The target, an ACT domain protein from Blastomonas: MSCENWRFEVEAMIDPQSLLRVLGYFAQRSVVPDALQMRVGDDKMTISLTVSDLARAHALIVAAKLEQIVLVQSVRLDELEQTERERAAA

The starting binder, a nanobody: QVQLQESGGGLVQAGGSLRLSCAASGNIFSLDIMGWYRQAPGKEREFVAAIDNDEFKVYADSVKGRFTISRDNAKNTVYLQMNSLKPEDTAVYYCASEDGEYWGQGTQVTVSS

Structure prediction before any mutation:
């Protein structure tokens, strides 16, 4: 009913644990991302996750809790249109 | 199956307070995140507040500092304490489960000038 598709853009310290901590939280919530991309830049890692069919309350809690991870510097949460979800899942 | 029932709405003057309740019943074992949303006439439904089983809370910017979400897991009830109410808070308030699968019928809150 009021479920949407989301992109989480996580900026984290360059650390072997950063990706694991982020993915572990999604696993804890029983959420399987549709897509995952990670890039290591000069000063930080960027972890981008696409998630389908997640209520806004749920997405907001997840984003806020991801920001509490000590290795995470910031989280941006974007609501996606249906077309973007289909492209990301492919 | 989960049923959600809101109560506590009504008419209140600006500056006043109301406390909304959302009672959950049925197969509620897996409910972790619960949320409050609201919809004013002619507007899209908007997020108000959410709470998880650890009582971690998030709020929309428009209500932060005025509204408090809480829960009583023994009663399977989520509350929304609304203080310093403004006419802009007038809406039907809905309680919803974490995946949006279950919604209450809503309770009207009307804040007069």
């Amino acid at each position: 009913m009021s479920c949407e598709n989301w992109r989480f853009e996580v900026e984290a310290m360059i650390d072997p644990q950063s990706l694991l901590r982020v993915l572990g939280y999604f696993a804890q919530r029983s959420v399987v991302p549709d897509a995952l991309q990670m890039r290591v830049g000069d000063d930080k890692m960027t972890i981008s996750l696409t998630v389908s069919d997640l209520a806004r309350a749920h997405a907001l809690i997840v984003a806020a809790k991801l920001e509490q991870i000590v290795l995470v510097q910031s989280v941006r949460l974007d609501e996606l249109e249906q077309t973007e979800r289909e492209r990301a899942a492919a | 199956q989960v049923q959600l029932q809101e109560s506590g709405g009504g008419l209140v003057q600006a500056g006043g307070s109301l406390r909304l309740s959302c009672a959950a019943s049925g197969n509620i074992f897996s409910l972790d995140i619960m949320g409050w949303y609201r919809q004013a006439p002619g507007k899209e439904r908007e997020f108000v507040a959410a709470i998880d089983n650890d009582e971690f809370k998030v709020y929309a910017d428009s209500v932060k500092g005025r509204f408090t979400i809480s829960r009583d897991n023994a009663k399977n009830t989520v509350y929304l304490q609304m203080n310093s109410l403004k006419p802009e808070d007038t809406a039907v308030y809905y309680c919803a489960s974490e995946d949006g699968e279950y919604w209450g019928q809503g309770t009207q809150v009307t804040v007069s000038s």

The site was mostly helical, with a nonpolar patch of target Ala57, Leu60, Ile61 and Ala64 among polar Arg29, Arg56, His58, Lys65 and Gln68. Target Asp53, Leu54, Ala55 and the N-terminus lay alongside.

All structures and outcomes here were computed, not measured. Numbering is sequential along each chain, with no antibody scheme. Every edit was to the binder, and each variant was built on and compared with the incumbent, the best design so far.

## Variant 1

Asp32Gly and Gly35Asn in CDR1 came with Phe56Lys in CDR2. Asp32 had a salt bridge to target Arg29, Gly35 grazed target Ala57, and Phe56 lay against target Ala64, Lys65 and Gln68. The variant ranked far worse, with no reliable pose. Losing a charge pair and putting lysine near another lysine could both have hurt.

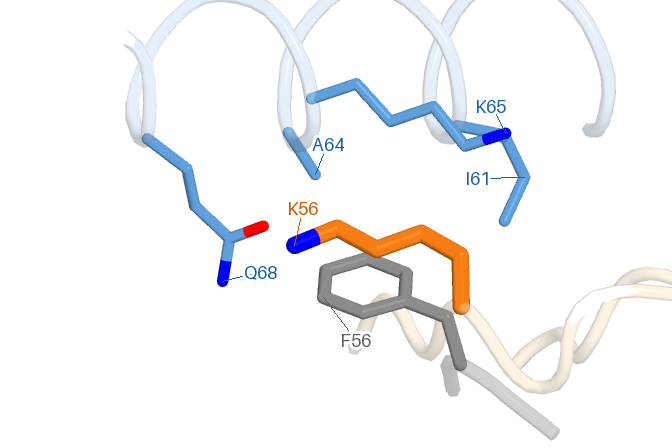
Phe56Lys beside target Ile61, Ala64, Lys65 and Gln68, with the old side chain gray, the new one orange and target residues blue. These views use one predicted model apiece and draw its polar contacts as dashes; the text follows the consensus of the predictions, so the two can differ.

## Variant 2

Ile33Leu, Phe56Tyr and Val58Thr altered three nonpolar contacts. Ile33 touched target Arg29, Ala57, His58 and Ile61, Phe56 met the helix around target Lys65, and Val58 touched target Ile61. Predicted affinity fell sharply, and the pose became uncertain. The new hydroxyls or leucine's different branching may have been responsible.

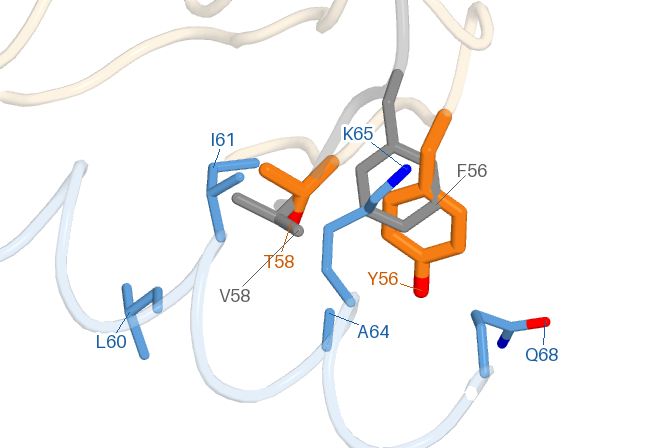
Phe56Tyr and Val58Thr near target Leu60, Ile61, Ala64, Lys65 and Gln68.

## Variant 3

Ile33Phe alone replaced the CDR1 side chain nestled among target Arg29, Ala57, His58 and Ile61. It was predicted to be severely damaging. No dependable pose emerged, but a rigid ring plausibly fitted badly in the space isoleucine had filled.

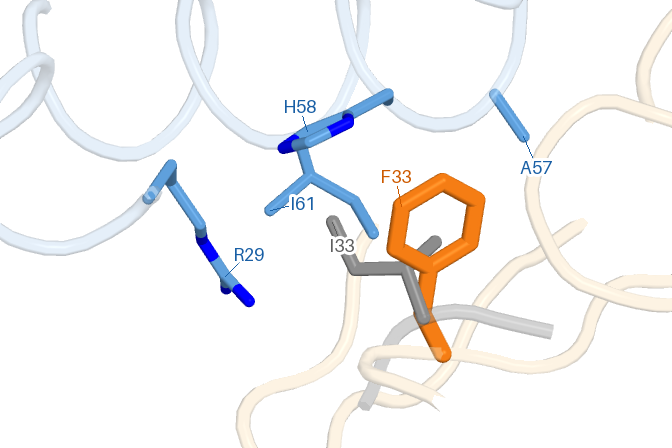
Ile33Phe with target Arg29, Ala57, His58 and Ile61.

## Variant 4

Met34Val changed a CDR1 residue with no steady target contact, and Asp99Asn a CDR3 residue that only brushed target Cys3 and Ala55. The variant ranked better and became the incumbent.

Asn99 hydrogen-bonded to the backbone of target Asp53 and Ala55 and leaned on target Leu54. Elsewhere, binder Asp52 reached target Ile61, and binder Ile33 left target Arg29. Unlike aspartate, asparagine can donate hydrogen bonds to backbone carbonyls, a likely explanation, although Val34 may have helped without touching the target.

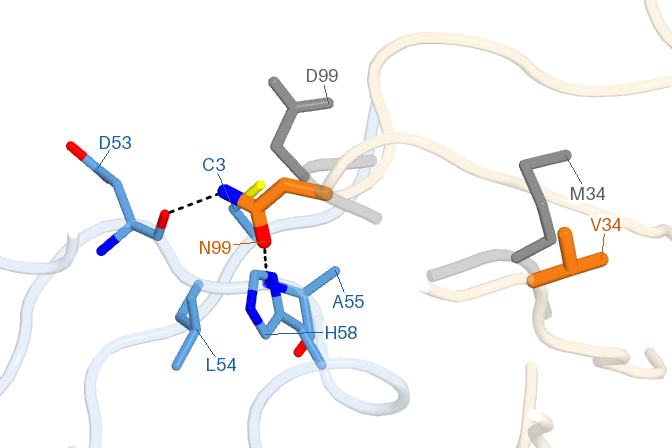
Asp99Asn and Met34Val, with target Cys3, Asp53, Leu54, Ala55 and His58.

## Variant 5

Gly100Ser added a small side chain where CDR3 skimmed target Ala55. The modelled interface deteriorated greatly. Without a trustworthy pose, the contacts offered no explanation.

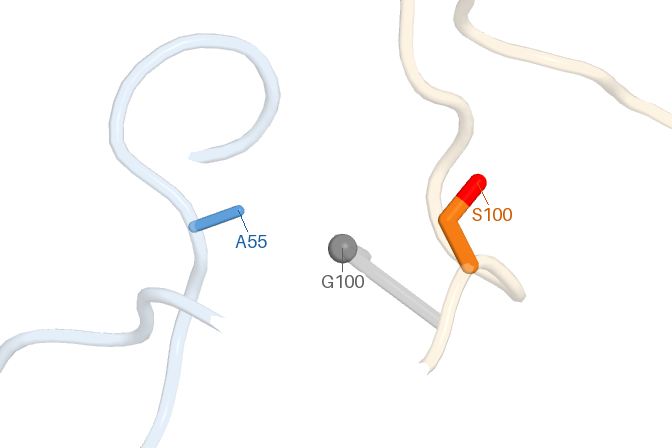
Gly100Ser near target Ala55, with the variant laid onto the incumbent's pose.

## Variant 6

Phe56His exchanged the ring lying against target Ala64, Lys65 and Gln68. This was a much poorer predicted binder, with no convincing pose. Histidine's polar ring may have suited that stretch of helix less than a hydrocarbon side chain did.

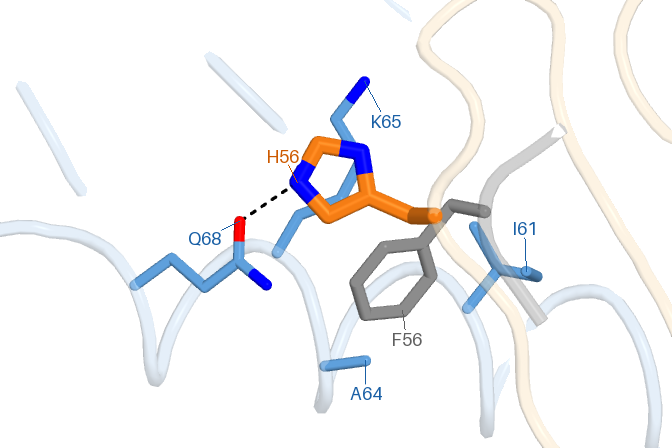
Phe56His beside target Ile61, Ala64, Lys65 and Gln68.

## Variant 7

Phe56Tyr returned, now with Asn99Val. Phe56 contacted target Ala64, Lys65 and Gln68, while Asn99 bonded to the target backbone. The pair ranked far worse and could not be placed reliably. Valine's side chain cannot hydrogen-bond, and tyrosine added polarity, so either could have been costly.

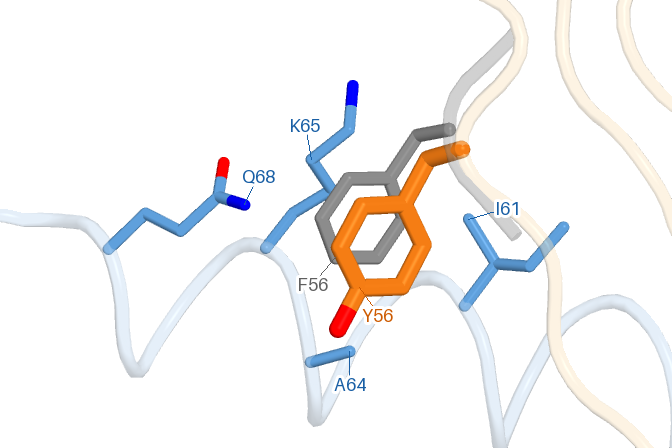
Phe56Tyr near target Ile61, Ala64, Lys65 and Gln68.

## Variant 8

Asp52Gln replaced a CDR2 residue that formed salt bridges with target Arg29 and Lys65 and touched target Ile61. Predicted affinity dropped steeply.

Gln52 kept only the Ile61 contact. Binder Asp54 also lost its bridge to Lys65, and a new one from binder Glu98 to Arg29 did not compensate. The negative charge at position 52 apparently helped hold CDR2 against this basic surface.

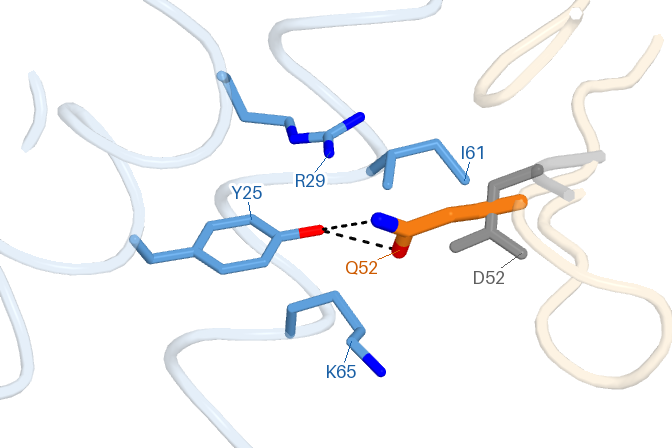
Asp52Gln with target Tyr25, Arg29, Ile61 and Lys65.

## Variant 9

Ile33Val and Gly35Asn came with Ile51Leu in CDR2. Ile33 rested on target Ala57, His58 and Ile61, while Gly35 and Ile51 lightly touched target Ala57 and Ile61, respectively. The combination was predicted to be highly damaging and left the pose unresolved. Valine may have left a gap, or asparagine may have crowded Ala57.

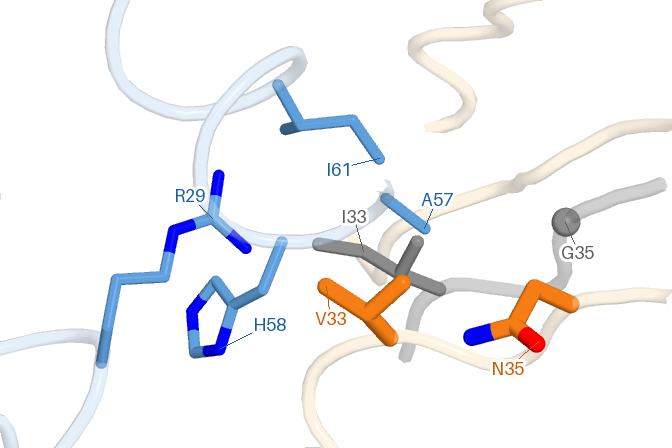
Ile33Val and Gly35Asn near target Arg29, Ala57, His58 and Ile61.

## Variant 10

Val58Ala shortened a CDR2 contact with target Leu60 and Ile61, and Asn99Asp restored the original residue where asparagine had bonded to the target backbone. The variant ranked worse.

Ala58 reached only Leu60, and Asp99 merely grazed target Met1. Binder Ile33 and Tyr37 lost, respectively, a contact and a hydrogen bond with target Ala57. Gains elsewhere, including a hydrogen bond from binder Glu98 to target His58, apparently could not offset these losses.

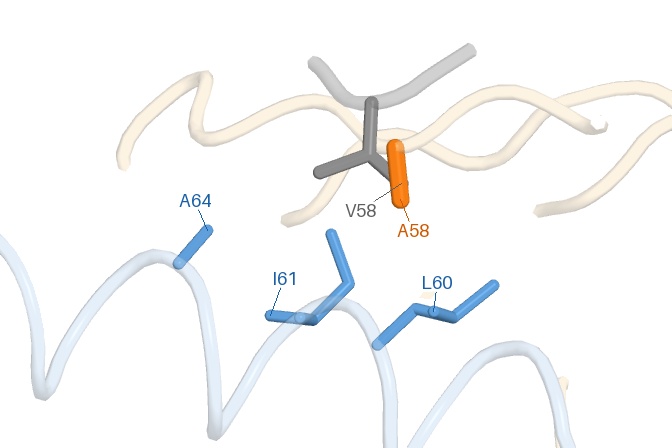
Val58Ala beside target Leu60, Ile61 and Ala64.

## Variant 11

Asp52Gln, Asn99Ile and Gly100Trp changed the residues that paired with target Arg29 and Lys65, bonded to the target backbone, and skimmed target Ala55, respectively. The modelled interface deteriorated badly, leaving no credible pose. Asp52Gln had been harmful alone, so the effect of the CDR3 edits remained unclear.

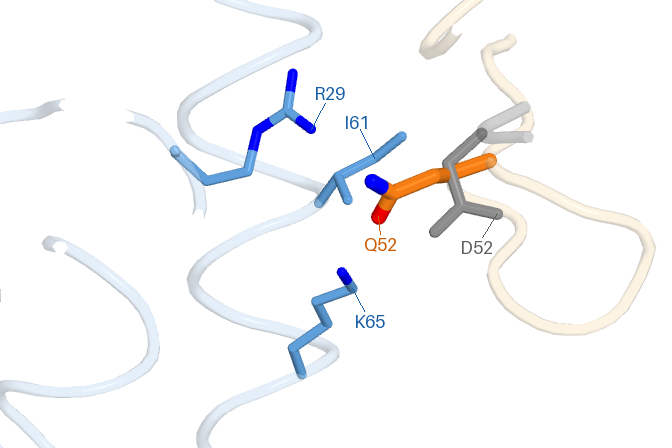
Asp52Gln near target Arg29, Ile61 and Lys65.

## Variant 12

Asp52Gln was paired with Asn99Ser, again changing the partner of target Arg29 and Lys65 and the residue bonded to target Asp53 and Ala55. The result was a far poorer predicted binder with no settled pose. Serine may have been too short, though the missing charge could have been enough.

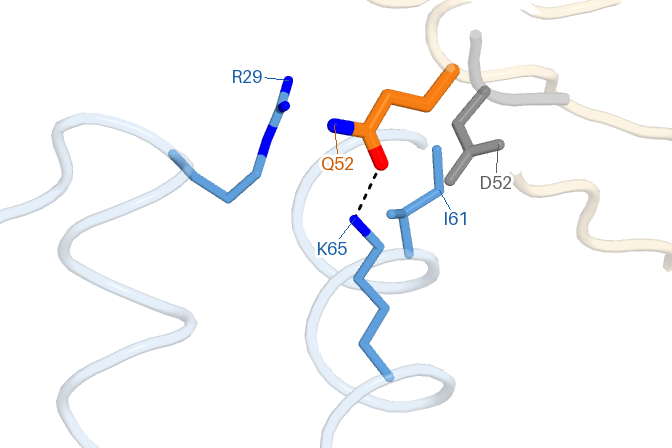
Asp52Gln with target Arg29, Ile61 and Lys65.

## Variant 13

Gly100Asn placed an amide where glycine made only glancing contact with target Ala55. The edit was predicted to be advantageous and was carried forward.

Asn100 settled against target Ser2 and Ala55 and hydrogen-bonded to the Ser2 backbone, while binder Ile33 regained target Arg29. Asparagine may have offered a reach and bonding geometry that serine lacked.

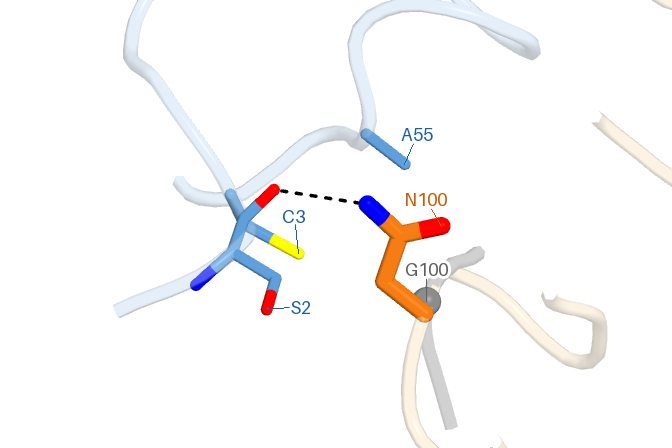
Gly100Asn beside target Ser2, Cys3 and Ala55.

## Variant 14

Asn53Ser, Phe56Val and Lys57Ala all lay in CDR2. Of the old residues, only Phe56 steadily touched the target, at Ile61, Ala64, Lys65 and Gln68. Predicted affinity rose, making this the incumbent.

Val56 touched only Lys65, binder Ser53 and Ala57 made no steady contact, and binder Asp52 lost its bridge to target Arg29. The contacts did not explain the gain, and no single edit could be credited, but a ring at position 56 was evidently dispensable here.

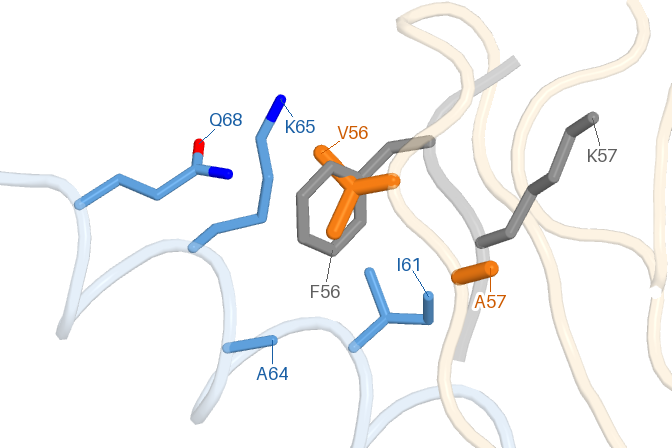
Phe56Val and Lys57Ala near target Ile61, Ala64, Lys65 and Gln68.

## Variant 15

Asn100His changed a residue whose steady contact was by then just target Ala55. It ranked far worse.

His100 still touched Ala55, but binder Asn99 lost its hydrogen bond to target Asp53 and its contact with target Leu54, and binder Ile33 left target Ala57. The ring probably disturbed its neighbor's position.

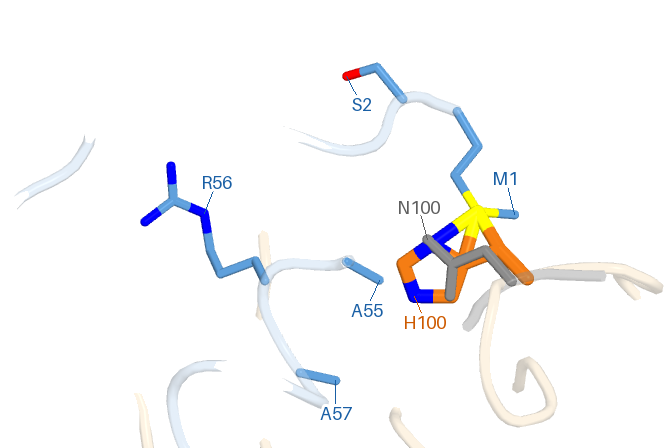
Asn100His with target Met1, Ser2, Ala55, Arg56 and Ala57.

## Variant 16

Ala50Phe and Val58Thr altered the CDR2 side of the nonpolar patch. Ala50 touched target Ala57 and Ile61, and Val58 touched target Leu60 and Ile61. Predicted affinity fell a long way.

Thr58 kept its contacts, but Phe50 met only Ala57. Binder Ile33 lost that same target alanine, Tyr37 lost its hydrogen bond to it, and Phe47 left target Arg56, although binder Glu98 gained a bridge to target Arg29. The ring may have wedged the surfaces apart, though threonine's polarity could have contributed.

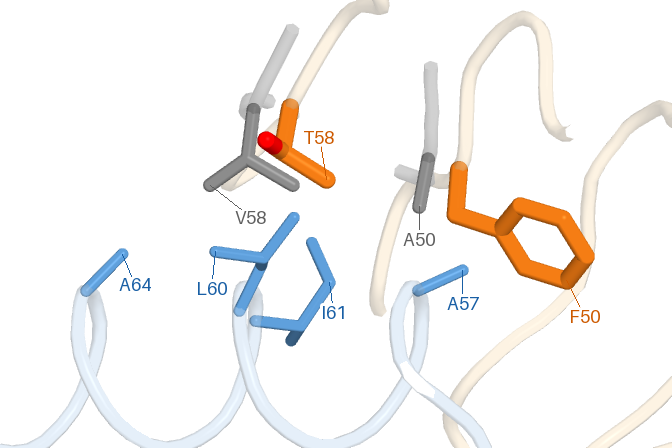
Val58Thr and Ala50Phe near target Ala57, Leu60, Ile61 and Ala64.

## Variant 17

Asp32Glu, Ile51Val and Asn99Tyr spanned the CDRs. Asp32 paired with target Arg29 and Ile51 grazed target Ile61. Asn99 was hydrogen-bonded to target Asp53, Ala55 and His58 and also touched target Leu54. The modelled interface deteriorated markedly.

Glu32 kept the salt bridge and Val51 the light contact, but Tyr99 only lay against His58. The lost hydrogen bonds were the likeliest cause, though that edit was not isolated.

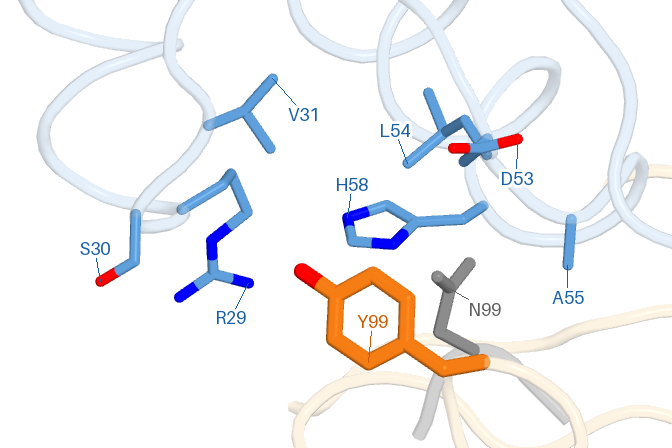
Asn99Tyr with target Arg29, Asp53, Leu54, Ala55 and His58.

## Variant 18

Ile51Phe enlarged a CDR2 residue that only brushed target Ile61. It was predicted to be strongly damaging. Phe51 made the same faint contact, so the interface gave no explanation; the ring may have strained the nanobody itself.

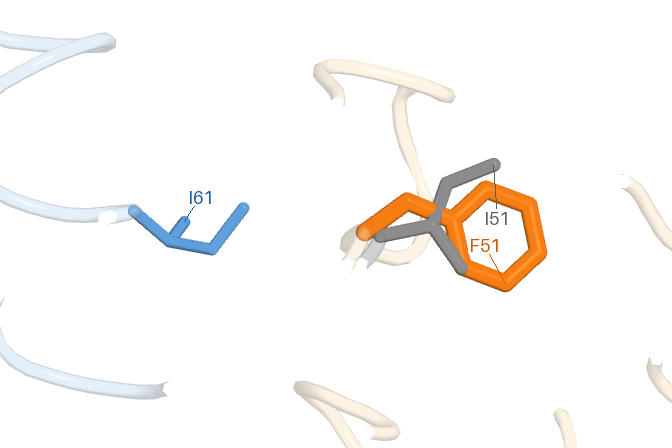
Ile51Phe near target Ile61.

## What the target wants

The overall best was variant 14: QVQLQESGGGLVQAGGSLRLSCAASGNIFSLDIVGWYRQAPGKEREFVAAIDSDEVAVYADSVKGRFTISRDNAKNTVYLQMNSLKPEDTAVYYCASENNEYWGQGTQVTVSS

It carried Met34Val, Asn53Ser, Phe56Val, Lys57Ala, Asp99Asn and Gly100Asn, and ranked far better than the start, with moderate confidence in its predicted interface.

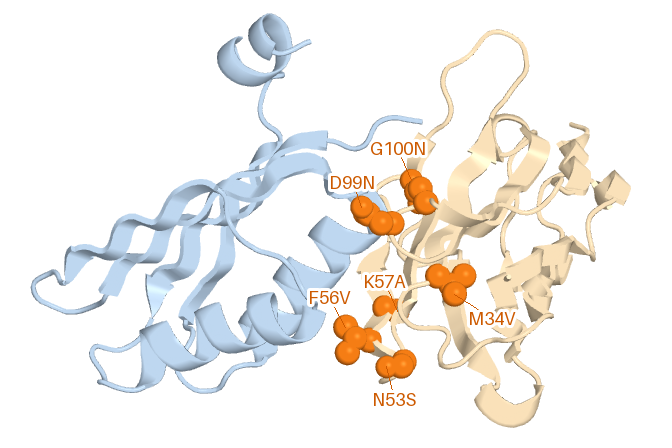
The final complex, with the target pale blue, the binder pale orange and side chains that differ from the start as orange spheres.

The predictions favor a close nonpolar fit over target Ala57, Leu60 and Ile61, supplied by binder Ile33, Ala50, Val58 and framework Phe47, with framework Tyr37 bonding to the target's Ala57 backbone. Around that core they favor acidic side chains: binder Asp32 facing target Arg29, and Asp52 and Asp54 facing target Lys65. In CDR3 they favor asparagine at 99, to bond with the target backbone around Asp53 and Ala55, and at 100, beside target Ala55.

At binder position 56, the predictions favor a nonpolar residue, and valine sufficed alongside the other CDR2 edits. They disfavor histidine there, glutamine at 52, serine or histidine at 100, and phenylalanine at 33 or 51. Phenylalanine at 50 and replacements for Asn99 also look risky, though these were only tried with other edits.